The target is a 4Fe-4S binding protein from a Theionarchaea archaeon.

Target sequence: MTDIHVDEDLCKGCGLCVLFCPQKVFEPSEELNKKGVFPPKVVRGDQCVECRLCELICPDFAISVTKDEELEEDTHGHGKSQERVRAQSAV

Starting minibinder sequence: PSYELLLLRIIVAIITYFYENGNPPDWLEDIMDETSREIKAGRREVKALIAEKGDEKADEERRRMKMMIRIRFLRKLIKKGGDEVIEIIADFLQ

Predicted complex (target, then binder):
């Protein structure tokens, strides 16, 4: 449903998203990344209600939340209203 | 004084109130969508600043951009939510 992305190159490990997410979608990693910080892990993504509070909270622009409908819109190759057909890629 | 944390706590209080019932109003969803797009654009600008100036020199502008987005977001909530949002803020402050 909802796609939640954490950009570890931007993230500085402040932990605010873990603290403030009302659905507790995030937990801190237990492993340092290449920058020497503990980035958030998405552990309860199915609990996300798409409030997008984490995007506002993150001071480093590291988090993005994308709806399924926005994902379909983002897959446009050219122009704004080209995609009418999902490729028949259902498994 | 951490005005950033106060602003964040106010925003959290408002959003939690509307999402607690599981039925946020359409005007709120519209604002959230618009703001999410602003943050996406801001992220592209931040990455460009880091590539040009390095992370340390980009830090002040990054923080400034985020604060502007948060302030603009709160103004939109007050404008569209009206008295209901104002009452939430008032209750939060005292």

Every structure described here, and every rise, fall or lack of change in binding, is computed rather than measured.

The D33P, D59T, R70N form of the binder is predicted to grip the target less tightly. D33, in the binder's second helix, gives up salt bridges with target R52 and K67, and D59, in the third, gives up one with target K12. Also in the third helix, R70 hydrogen-bonds to the backbone of target L56 and I57, whereas the shorter asparagine reaches only L56. Any of these losses could matter, as could placing proline in a helix. The starting design remains the running best.

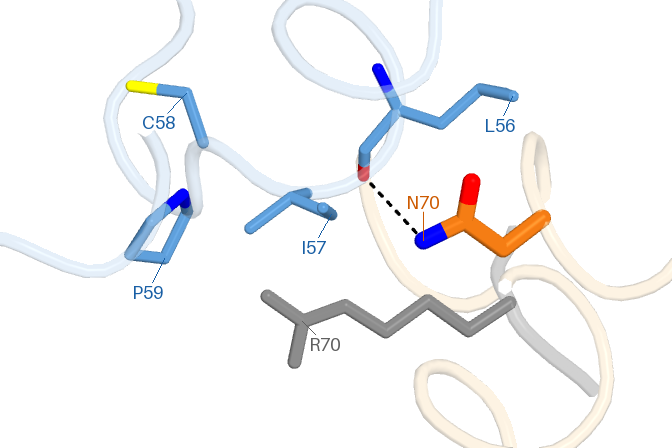
R70N beside target L56, I57, C58 and P59, with the old side chain in gray, the new one in orange and target residues in blue. Dashes in these pictures mark polar contacts in a single prediction; the text goes by what most predictions agree on, which may be fewer bonds.

Modeling suggests that, upon R43I, V46F and R62H, the binder loses affinity for the target. In the second helix, I43 still lies against target L10 and F61, but F46 trades the valine's contact with F61 for L10. In the third, histidine lacks the arginine's salt bridge with target D60 and its contact with F61. Binder D55 also parts from target K12. Poorer enclosure of target F61 and lost charge pairs are both plausible causes.

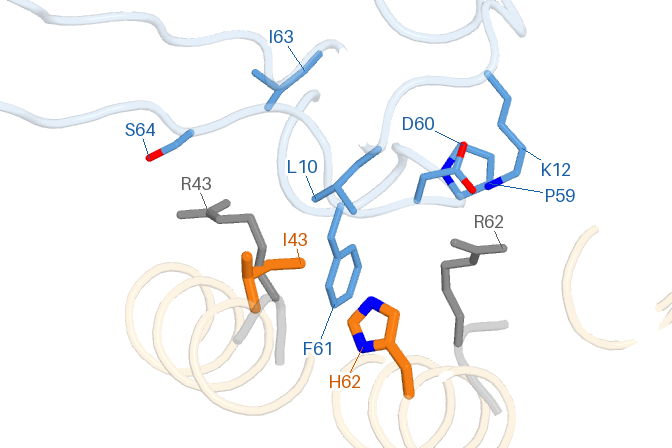
R43I and R62H with target L10, K12, P59, D60, F61, I63 and S64.

In the model, R43Q pushes binding neither up nor down. Glutamine keeps the arginine's contacts with target L10 and F61 and adds a hydrogen bond to the F61 backbone. A positive charge therefore seems dispensable here, but the running best keeps R43.

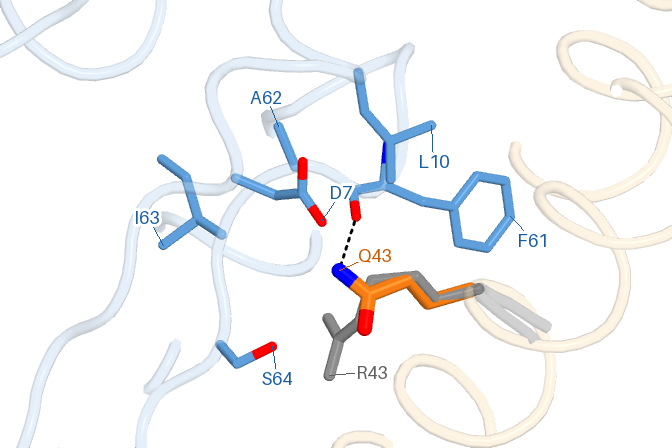
R43Q amid target D7, L10, F61, A62, I63 and S64.

The combination of D33E, K40D and R43M, when compared with the running best, produces far looser predicted binding. All three lie in the second helix. Despite keeping the negative charge, E33 fails to hold the salt bridges with target R52 and K67. D40 brings a like charge near target E55, and M43 retains target F61 but lets go of L10. Lost attraction and new repulsion probably add up, though their shares cannot be separated.

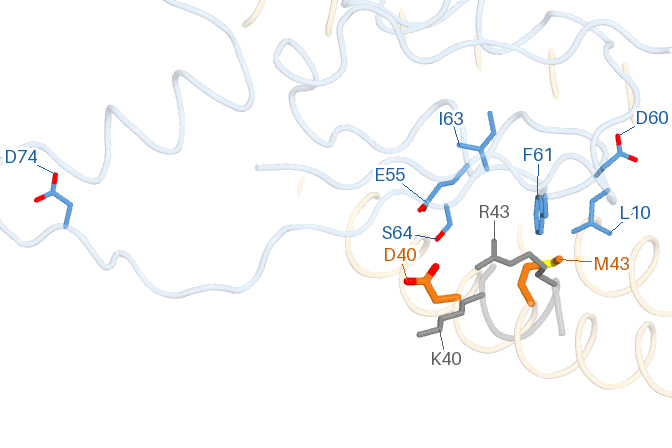
R43M and K40D with target residues including L10, E55 and F61.

The F73A form of the binder is predicted to grip the target more tightly. The phenylalanine, in the third helix, rests against target L56, which alanine only grazes. Meanwhile, binder S36 gains contact with target R52. The contacts alone do not explain the gain, but removing a bulky ring may let the helices settle more comfortably. This variant becomes the running best.

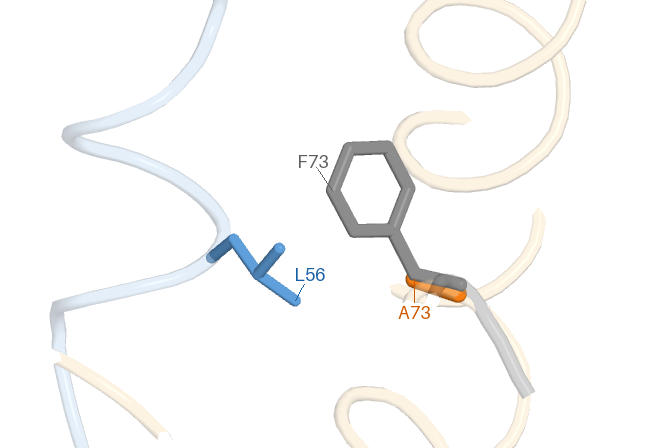
F73A next to target L56.

Modeling suggests that, upon K66Y, the binder loses affinity. From the third helix, the lysine hydrogen-bonds to the backbone of target E55 and C58. Tyrosine bonds to the backbone of L56 and I57 instead and touches more of the target, but binder R70 loses its own bond to I57. Lysine's flexible, charged tip probably suits these backbone carbonyls better than a rigid ring that intrudes on a neighbor's site.

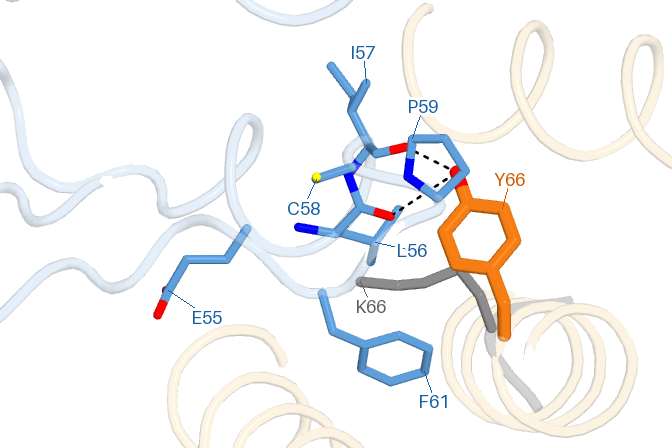
K66Y beside target E55, L56, I57, C58, P59 and F61.

M32D pushes predicted binding downward. Methionine, in the second helix, lies against target R52, while the shorter aspartate merely brushes it and C51, forming no salt bridge. Binder I15 also loses touch with target C51. Nonpolar reach appears more useful here than an opposite charge that does not pair up.

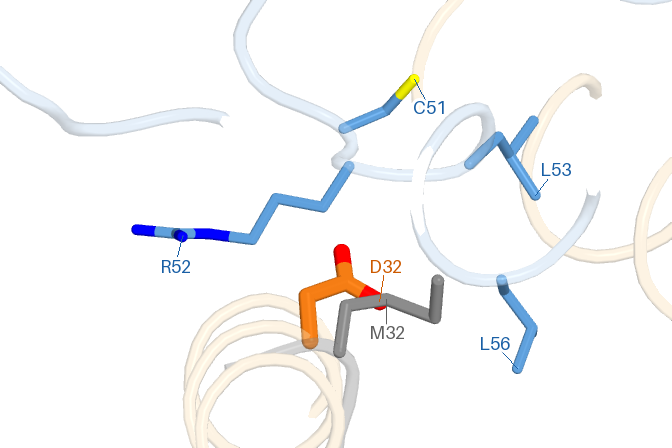
M32D near target C51, R52, L53 and L56.

Together, L5F, R9E and R37K yield predicted binding about equivalent to that of the running best. Positions 5 and 9, in the first helix, touch target F20 both before and after, while position 37 stays clear of the target. The neutral result despite a charge reversal suggests that position 9 uses mainly the hydrocarbon part of its side chain. None of the three is carried forward.

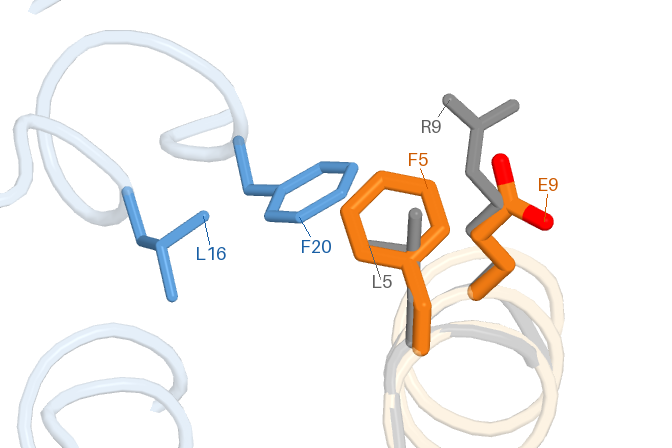
L5F and R9E with target L16 and F20.

The R70Y form of the binder is expected to grip the target less tightly. Tyrosine keeps the contact and backbone hydrogen bond with target L56 but, like asparagine earlier, misses the bond to I57. In the first helix, binder V12 and I15 also lose contact with target F20 and C51, respectively. Arginine's several hydrogen-bond donors probably let it span two carbonyls as a single hydroxyl does not.

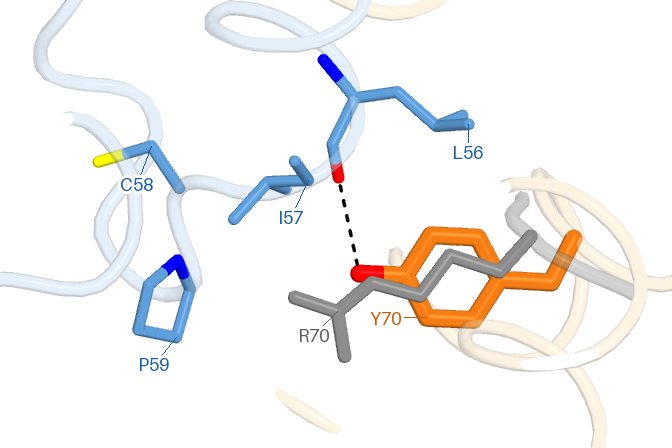
R70Y against target L56, I57, C58 and P59.

Modeling suggests that, upon S36Y, the binder loses affinity. This serine in the second helix hydrogen-bonds to target R52 and E55. Tyrosine touches both but bonds to neither, presumably because its hydroxyl sits too far from the helix.

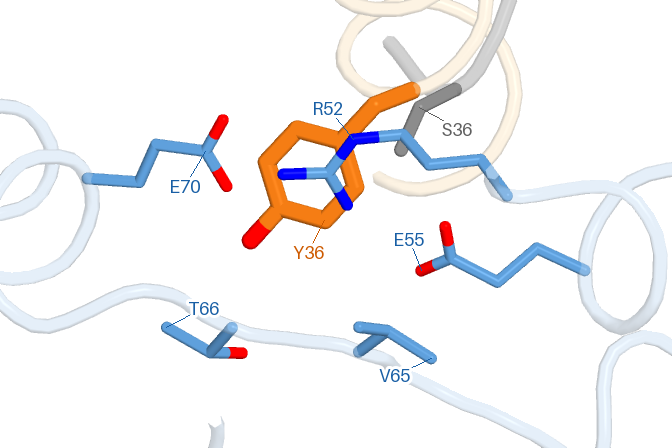
S36Y with target R52, E55, V65, T66 and E70.

Combining L8M, S36Y and A73I pushes predicted binding sharply downward. Y36 again lacks the serine's hydrogen bonds. M8, in the first helix, extends its contact from target I57 to L56, and I73 also leans on L56, while binder I15 loses target C51. The drop exceeds that of S36Y alone, so one or both of the other replacements probably add to it, perhaps by crowding target L56.

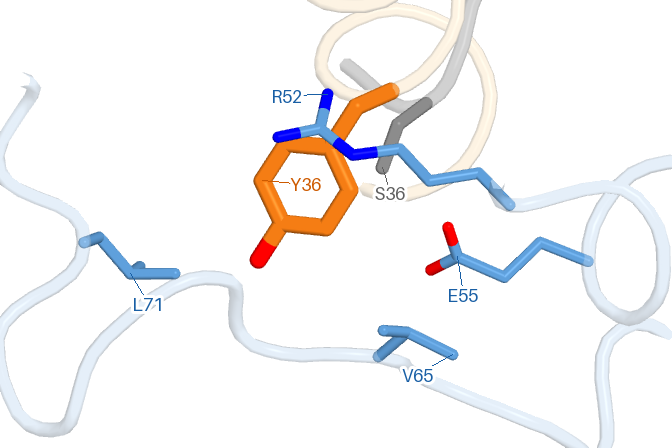
S36Y near target R52, E55, V65 and L71.

The combination of R9I, M32G and S36Y, when compared with the running best, produces far looser predicted binding. I9 no longer reaches target F20, G32 scarcely meets target R52, and Y36 again makes no hydrogen bonds to R52 or E55. Binder I11 also leaves target L56. Weakening two holds on target R52 at once is a likely cause, and glycine may also loosen the helix.

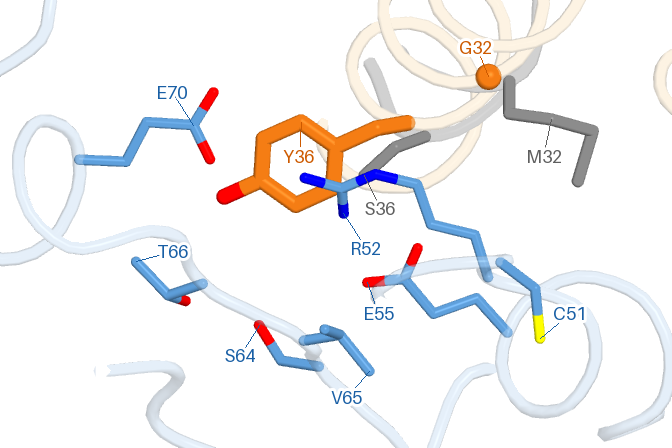
S36Y and M32G with target residues including C51, R52 and E55.

The R9M, M32E, V46K form of the binder is predicted to grip the target much less tightly. M9 still touches target F20, but E32 shifts from target R52 to C51, making no salt bridge, just as aspartate made none. K46 gains a salt bridge and backbone hydrogen bond with target D60 and a contact with L10, yet abandons F61. Binder V12, I15 and D55 lose target F20, C51 and K12, respectively. The new charge pair apparently cannot offset these scattered losses.

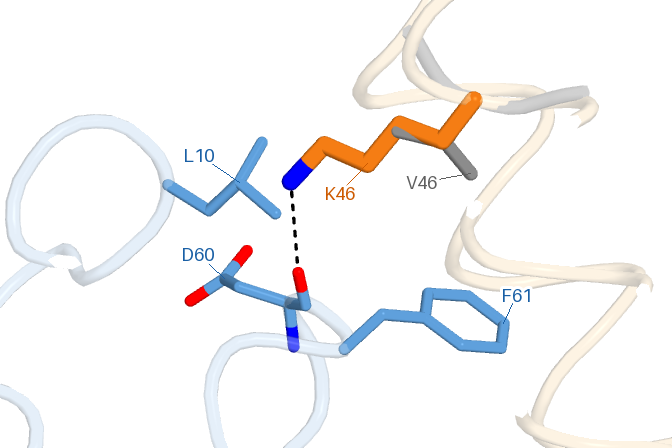
V46K beside target L10, D60 and F61.

Modeling suggests that, upon Y19E, R37L and R63K, the binder loses affinity. Y19, in the first helix, covers target V49 and C51, whereas glutamate makes no lasting contact. The helix also shifts its contacts away from target L56 and I57 and toward F20 and P22. Positions 37 and 63 stay off the target before and after, so the missing ring is the likeliest cause, although it is not tested alone.

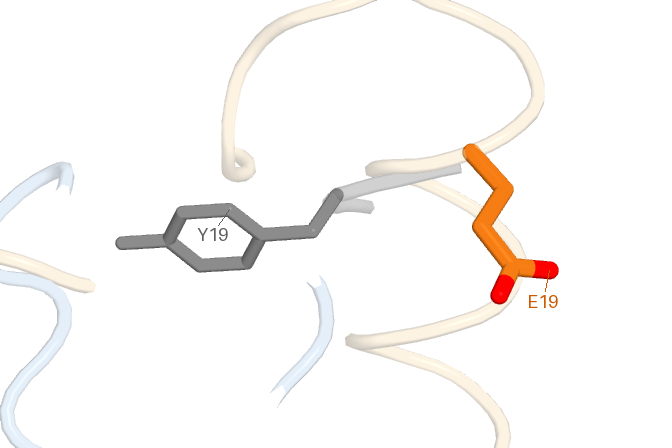
Y19E, with the old binder superimposed on the new pose and no target residue near enough to draw.

Together, L8I, V12A and A48R push predicted binding upward. In the first helix, I8 keeps the contact with target I57 and adds F20. The smaller A12 gives up I57 but still meets F20 and L53, and binder T16 now reaches target P22. R48, in the second helix, has no regular partner on the target. The first helix may seat more closely on this nonpolar patch, though no single replacement can be credited. All three join F73A in the running best.

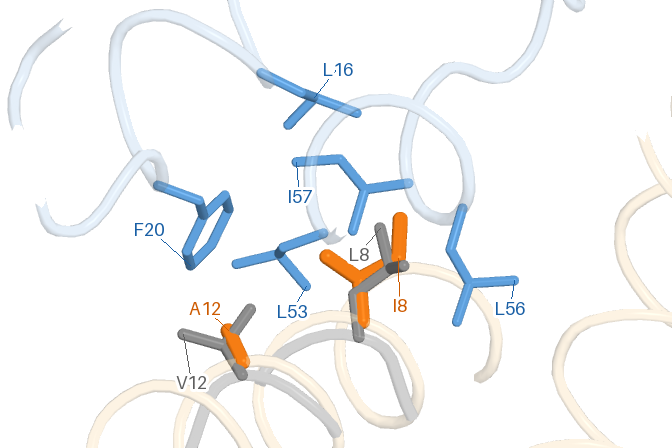
V12A and L8I with target L16, F20, L53, L56 and I57.

Y17K in the binder, when compared with the running best, produces essentially equivalent predicted binding. Neither side chain at this first-helix position engages the target, which probably explains the indifference. The running best keeps Y17.

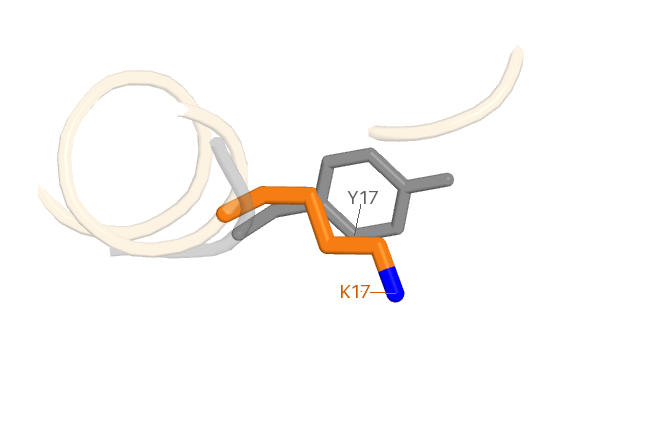
Y17K, with no target residue close enough to be shown.

The K40H, R62F, R70F form of the binder is predicted to grip the target much less tightly. In the running best, K40 forms a salt bridge with target E70, which histidine exchanges for a hydrogen bond to E55. F62 loses the salt bridge with target D60 and only skims P59 and F61. F70 still touches target L56 and I57 but cannot hydrogen-bond to their backbone. Binder D55 also loses target K12. Rings seem poor substitutes for this set of long, charged side chains.

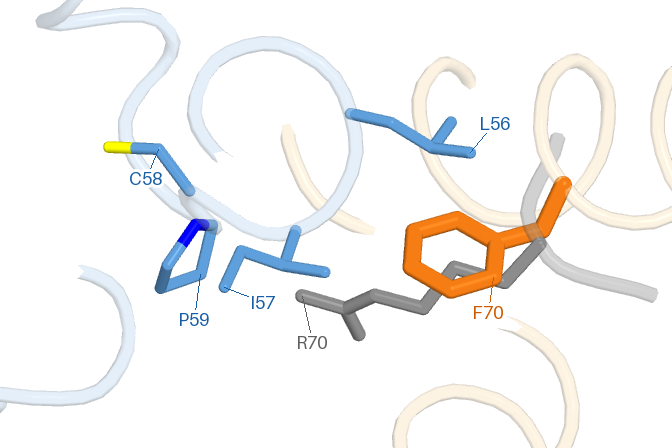
R70F beside target L56, I57, C58 and P59.

The best design overall carries L8I, V12A, A48R and F73A. Its interface is modeled with confidence, and it is predicted to bind far better than the starting design.

Final sequence: PSYELLLIRIIAAIITYFYENGNPPDWLEDIMDETSREIKAGRREVKRLIAEKGDEKADEERRRMKMMIRIRALRKLIKKGGDEVIEIIADFLQ

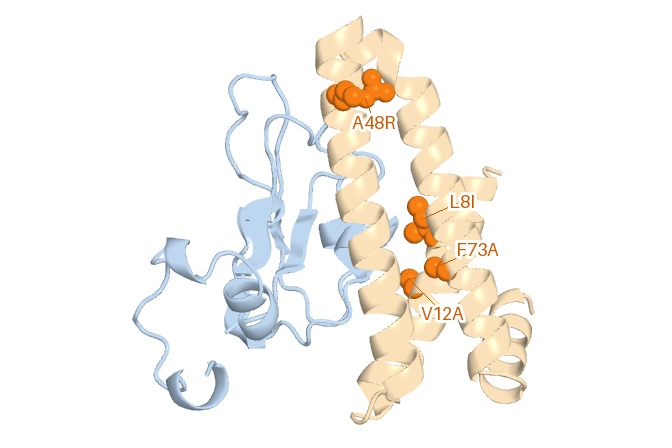
The whole final complex, with the target in pale blue, the binder in pale orange and side chains that differ from the start as orange spheres.

The predictions favor a binder that covers the target's nonpolar surface without crowding it. Binder I8, I11, A12 and I15 fit the patch formed by target F20, C51, L53, L56 and I57, with Y19 extending over V49 and alanine preferred at position 73. Binder I39, V46 and I69 surround target F61, helped by position 43, where arginine and glutamine serve about equally. Target R52 is best met by a long nonpolar side chain at binder position 32 and a small hydrogen-bonding one at 36.

The favored polar contacts come from binder K66 and R70, which donate hydrogen bonds to the target backbone from E55 to C58. Salt bridges join binder D33 to target R52 and K67, K40 to target E70, K47 to target D7, D55 and D59 to target K12, and R62 to target D60, although none is tested in isolation. The predictions argue against tyrosine at binder positions 36, 66 and 70, against an acidic residue at 32 and, less certainly, against acidic residues at 19 and 40.